User: The target here is ribonuclease P protein component 2 from Acidilobus, possibly just one domain of it. Its binding site sets greasy helix and strand surface right beside acids, an arginine and a glycine-containing loop. How does one antibody Fv serve both kinds of surface? These are the sequences I have.
Target: MITKPSGRPERKARVRRRYIVFEVLTAAELKEDSVRRALESKFQEIFGSESLVLSSFKVIHYDSRLHRGIVRVKSKYTDYAMAVMGLVREIDGVGLLMYPIATSGTVRRAMRKLQKS
Starting VH and VL: VH: QVQLVQSGAEVKKPGASVKVSCKASGYTLSVYYMNWVRQAPGQGLEWMGLILSIPGITNYAQKLQGRVTMTTDTSTSTAYMELRSLRSDDTAVYYCARNLYAGGLDYWGQGTLVTVSS VL: DIQMTQSPSSLSASVGDRVTITCKASQNVNIFLGWYQQKPGKAPKRLIYSYNRLASGVPSRFSGSGSGTEFTLTISNLQPEDFATYYCQQDRGNSITFGQGTKLEIK

Backbone model:
């Protein structure tokens, strides 16, 4: 194996992302925007705006009928995303439990895991 | 299998401290609340507090504020509860219990008897 | 702190009976109400979470109901192994509180 010369300026650090499939136990159908706002605002409340940006934390999908969604986050912040899920307990006055059910390295695999029974 | 295994029984004198350990296996300790609950002989359950390692949240029962410290060591998957300035009415069985994403206390340790006597 | 008040403090019943235990919260606890069973010398065991959801491995003769501030645990067709102490528990706030307990004794 040949190592690249030191000082090559064009090498960029690879950003690794994780996609966390989560489920919401609740009596009501929740809108994607409500779920997104709740999760992202809780992350900002607990960890601050800088961490929200640095982590790339975002709800990228939510299916209201399945009560399941997908959070994207940089791999280093996976535990932060997990903690935030445990801290969101109510959305628009509706009590809920939110928990991760799978993780993957790609959106495509996360979408398949979201649809599994 | 989720398991919570606690350290053994202890006998302490008033004024001493006790530190009870709770080793977790079968899940990632850092992303669940770990609660501590005690029960004096013949009495009901009394919540003492909780810790969530990420983001480092602790919350202690008001009556124990200033006397209790809860910590975790994620490298050994172990939670700790330290109670200082012990009194005879701190004699109790001490439990650790995992909180499943606000779904209640789903797994409990076996309990640790702490006896405080002169 | 949200105070949890159980009633009755104790009751006697026979095998086969249907019993109810009530729990009142001083404030609305939404769905964040659990029920626990404890036998002497043992750690508590979760029966019900999110006020009406049966925990895994718990017999269907146990059920929870209620809303907001008032909740009920019902045990139908009481069995010998059901004689124990029962606790309700809320965790809506940043603190958890338990009811005082209800001791269920064989008549």

Advisor: By dividing the work. In the starting model, VH covers mostly greasy surface: Y33 on the target's L87, I54 on F47, P55 on I46, and Y101 on M85, G86, Y99 and P100. VL handles the polar side: N30 reaches the loop at G93 and G95, D91 pairs with R89, and R92 pairs with E90. Numbering runs sequentially along each chain. Structures and outcomes alike come from a structure prediction model's view of the interface; nothing was measured in a lab.

User: Round one is VL N30P, in CDR-L1. Claim: this variant is a better binder than the parent sequence. Agree or disagree?

Advisor: Disagree; it is predicted to bind far worse, so N30 stays. The N30 side chain hydrogen-bonds to the backbone of the target's G93 and G95. Proline's side chain cannot hydrogen-bond, which probably explains the loss, though the model finds no reliable placement for P30.

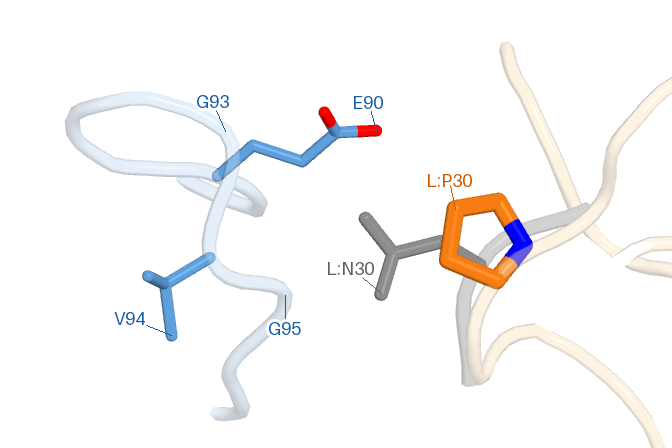
VL N30P laid onto the earlier design's pose, near target E90, G93, V94 and G95; old side chain gray, new one orange, target residues blue. Only one of the repeated predictions is pictured each time, with dashes for its possible hydrogen bonds; the discussion ignores those that don't recur across predictions.

User: Next, VH I54Y in CDR-H2. Is the target bound less tightly after this substitution?

Advisor: Yes, less tightly, by prediction, and I54 is kept. Isoleucine packs against the target's F47. Tyrosine is bulkier and carries a polar hydroxyl, so it may suit this spot less well, but its own contacts can't be read with confidence.

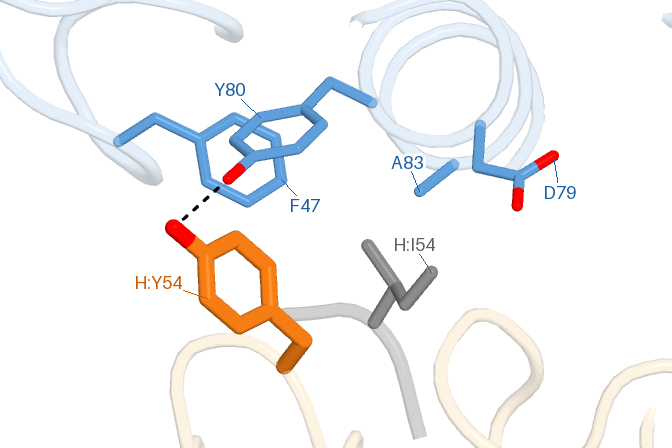
VH I54Y, with target F47, D79, Y80 and A83.

User: Round three changes four residues together: VH Y101R and A102Q in CDR-H3, VL N30K in CDR-L1 and VL R92E in CDR-L3. Does the variant retain, exceed or fall short of the parent sequence's binding?

Advisor: It falls far short in the predictions, and none of the four is carried forward. Before the change, Y101 packs on M85, G86, Y99 and P100, A102 only grazes R89 and L97, N30 holds the loop backbone, and R92 forms a salt bridge with E90. R92E would set acid against acid, a likely contributor, but the round can't apportion blame, and the new side chains have no trustworthy placement.

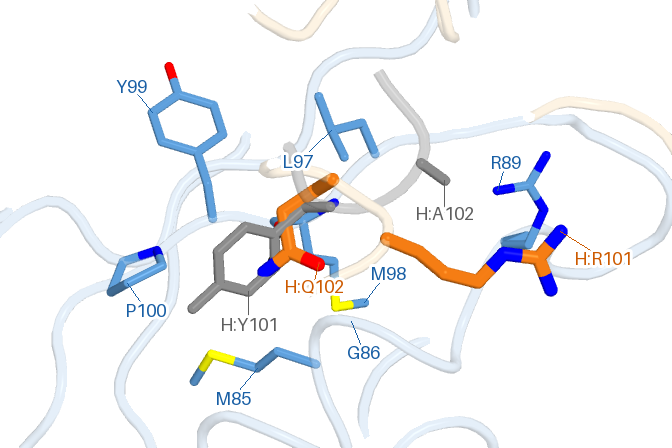
VH Y101R and A102Q, with target M85, G86, R89, L97, M98, Y99 and P100.

User: Then VL F32L, in CDR-L1. Would you expect it to destabilise the complex?

Advisor: Yes, the complex is likely destabilised, and by a large margin, so F32 remains. The phenylalanine lies over the target's R89, E90 and G95. Leucine is still greasy but lacks the flat aromatic ring, which seems to be what matters here. Where L32 would sit is unclear.

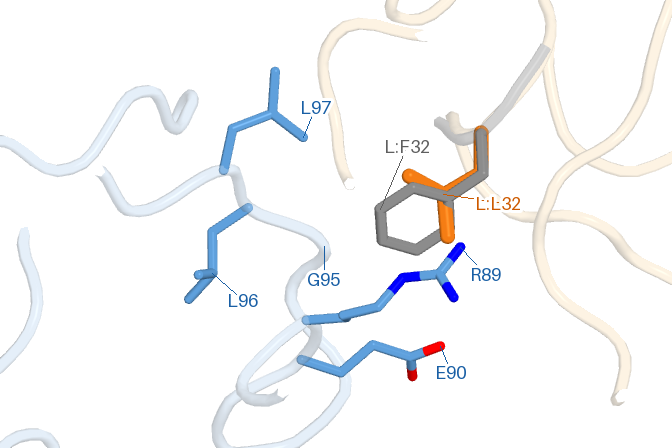
VL F32L laid onto the earlier design's pose, near target R89, E90, G95, L96 and L97.

User: Round five is VH L52Y, in CDR-H2. Is this variant a stronger binder than the parent sequence?

Advisor: Yes, stronger, according to the model, and Y52 joins the parent sequence. L52 merely brushes the target's L87, whereas Y52 packs against it. A larger aromatic side chain plausibly covers that leucine better. VH S30 also gains a hydrogen bond to D79.

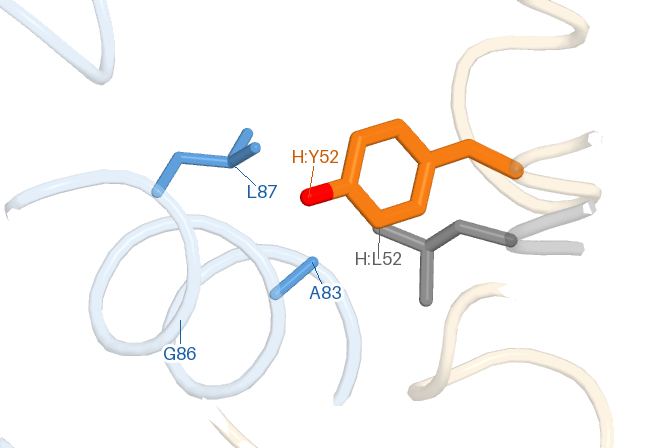
VH L52Y, with target A83, G86 and L87.

User: Now VL R53L, in CDR-L2. Claim: it is a better binder than the parent sequence. Agree or disagree?

Advisor: Disagree; it's predicted to be about equal, and R53 is kept. The arginine packs on the target's L25, while leucine makes only light contact with L25 and L97. R53 has no charged partner in the model, which may be why losing its charge costs so little.

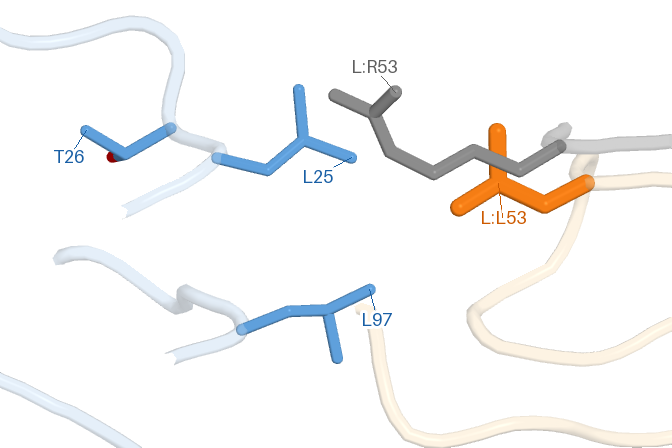
VL R53L, with target L25, T26 and L97.

User: Round seven is VL R92S, in CDR-L3. Will the target be bound less tightly?

Advisor: Yes, far less tightly, the model predicts, and R92 stays. The arginine forms a salt bridge with the target's E90. Serine has no charge to replace it, the likeliest reason for the drop, although S92 can't be placed reliably.

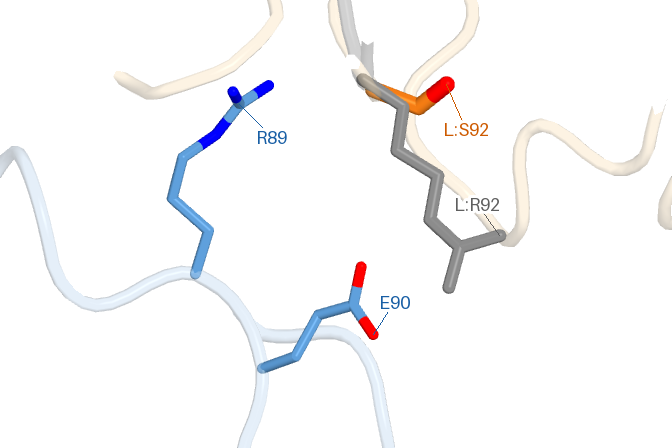
VL R92S laid onto the earlier design's pose, near target R89 and E90.

User: VL F32L comes up again, this time with VH Y52 in place. Does it retain, exceed or fall short of the parent sequence's binding?

Advisor: It again falls far short in the predictions, and F32 is kept. The phenylalanine's contacts with R89, E90 and G95 are as before, and L32 still has no dependable pose. The improved VH does not compensate, which fits a real need for the aromatic ring.

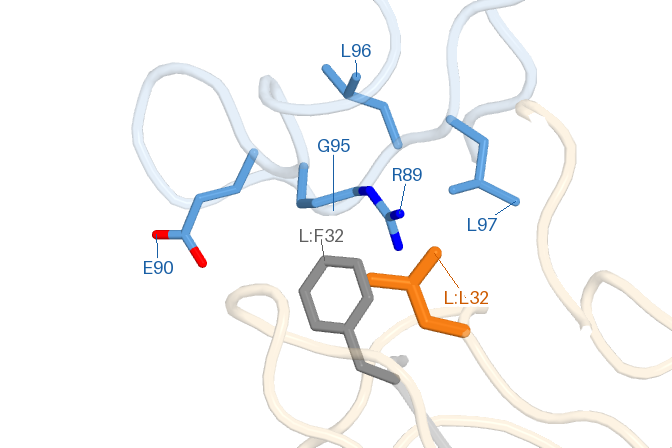
VL F32L in the Y52 background, with target R89, E90, G95, L96 and L97.

User: Round nine is VH A102G, in CDR-H3. Would you expect this substitution to destabilise the complex?

Advisor: No, the complex is likely stabilised, and G102 is carried forward. A102 packs on the target's R89; G102 only skims G86, R89 and L97. The gain therefore doesn't come from added contact. Perhaps the smaller residue relieves crowding.

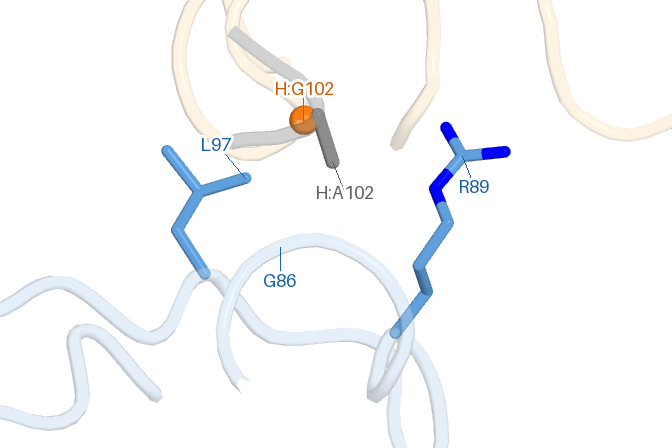
VH A102G, with target G86, R89 and L97.

User: One position along is VH G103L. Is that a stronger binder than the parent sequence?

Advisor: No, weaker, by prediction, so G103 stays. Glycine just touches the target's L97, and leucine does pack on it. Yet VH V31 loses its contact with D79. The bulk added at 103 may cost more than one greasy contact returns.

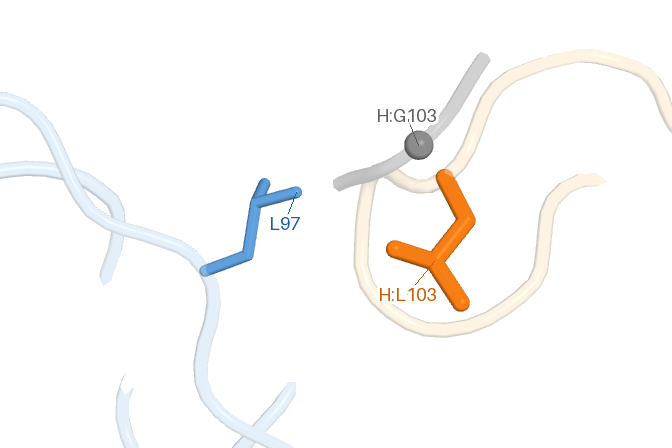
VH G103L, with target L97.

User: Next, VL A55Q, in CDR-L2. Claim: it is a better binder than the parent sequence. Agree or disagree?

Advisor: Disagree; it's expected to be about equal, and A55 is kept. Neither side chain makes a steady contact with the target, so a swap here has little to change.

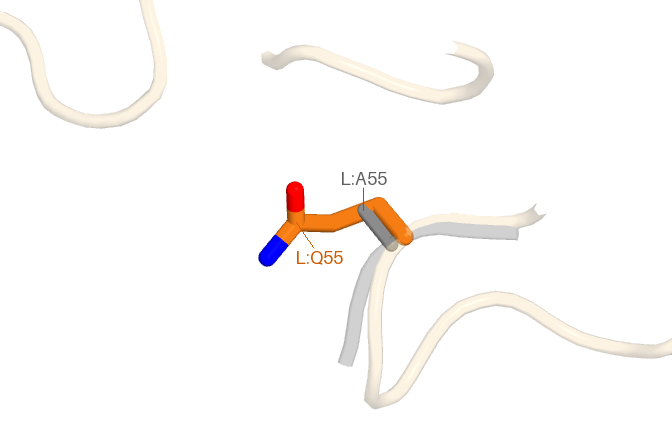
VL A55Q, with no target residue close enough to be drawn.

User: Round twelve combines four VH substitutions: M34D in CDR-H1, and N99V, Y101F and G104A in CDR-H3. Is the target bound less tightly?

Advisor: No, more tightly, in the model's estimate, and all four enter the parent sequence. Y101 packs on G86, Y99 and P100; F101 keeps Y99 and P100. A104 lightly touches L97, where G104 has no steady contact. Positions 34 and 99 don't steadily touch the target before or after. V31 and I54 both gain packing on A83. Better greasy packing may help, but the credit can't be divided among the four.

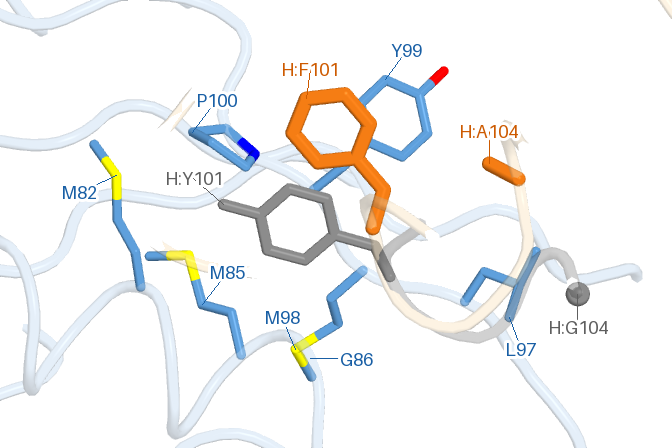
VH Y101F and G104A, with target M82, M85, G86, L97, M98, Y99 and P100.

User: Another group: VH F101D and G102S in CDR-H3, VL F32G in CDR-L1 and VL S50Y in CDR-L2. Does it retain, exceed or fall short of the parent sequence's binding?

Advisor: It falls far short, by prediction, and none is adopted. F101 packs on Y99 and P100, F32 covers R89, E90 and G95, and G102 and S50 make only light contacts, S50's being with L97. Together, F101D and F32G swap two aromatic side chains for a charge and for no side chain, a probable source of trouble. No new pose is reliable, and the individual effects stay mixed.

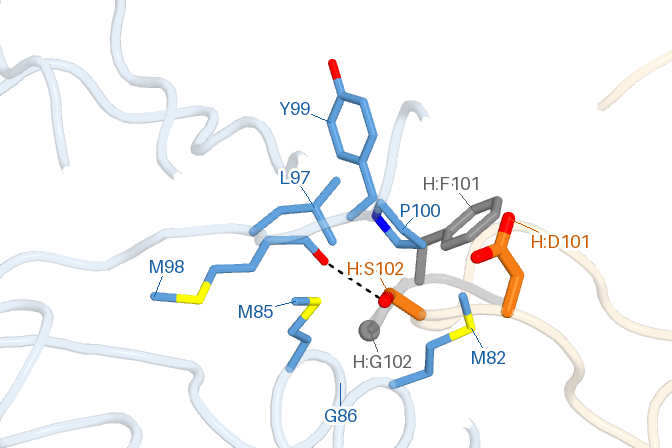
VH G102S and F101D, with target M82, M85, G86, L97, M98, Y99 and P100.

User: Round fourteen joins VH S30K and V31Y in CDR-H1, VH G102Y in CDR-H3 and VL I31V in CDR-L1. Would you expect it to destabilise the complex?

Advisor: Yes, the complex is likely destabilised, and strongly, so the parent sequence stands. That is surprising at first: K30 forms a salt bridge with D79 where S30 had a hydrogen bond, Y31 adds a hydrogen bond to D79 but no longer packs on A83, and Y102 packs on G86, Y99 and P100 and bonds to M82's backbone. Elsewhere, though, F101 leaves Y99 for A83 and G86, VL Y49 loses L97, and V31 in VL only grazes G95 where I31 packed on G95 and L96. The new contacts may come at the expense of old ones, but the contacts alone don't settle why the loss is so large.

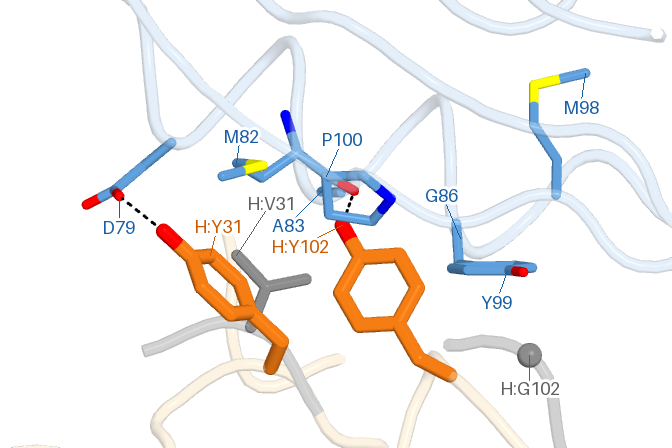
VH G102Y and V31Y, with target D79, M82, A83, G86, M98, Y99 and P100.

User: Which design stands as the overall best?

Advisor: The one from round twelve, carrying VH L52Y, A102G, M34D, N99V, Y101F and G104A, with VL unchanged. It is predicted to bind far better than the start, and its modelled interface is confident.
Best VH and VL: VH: QVQLVQSGAEVKKPGASVKVSCKASGYTLSVYYDNWVRQAPGQGLEWMGLIYSIPGITNYAQKLQGRVTMTTDTSTSTAYMELRSLRSDDTAVYYCARVLFGGALDYWGQGTLVTVSS VL: DIQMTQSPSSLSASVGDRVTITCKASQNVNIFLGWYQQKPGKAPKRLIYSYNRLASGVPSRFSGSGSGTEFTLTISNLQPEDFATYYCQQDRGNSITFGQGTKLEIK

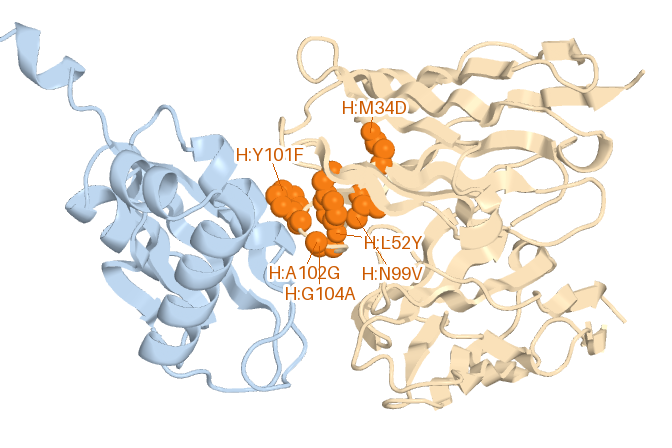
The whole final complex, target pale blue and binder pale orange, with side chains that differ from the start as orange spheres.

User: So what does this target want from a binder?

Advisor: The predictions favor a polar VL edge and a greasy VH face. In VL, keep N30 for the loop backbone, an aromatic ring at F32 over R89 and E90, and a positive charge at R92 facing E90. D91, which pairs with R89, looks worth keeping, but no round tests it. VL 53 and 55 tolerate the changes tried.

In VH, position 52 favors an aromatic side chain against L87, while 54 prefers isoleucine to tyrosine near F47. At 101, an aromatic side chain suits Y99 and P100; R and D appear only in losing groups, so their own cost is unproven. Glycine is favored at 102 over alanine, and at 103 over leucine. Larger residues at 102 also lose, but always in company.

Avoid removing the charge facing E90, trading F32 for leucine, or filling the tight stretch of CDR-H3 with bulk. And don't judge a substitution by its new contacts alone: the model can show more of them and still predict weaker binding.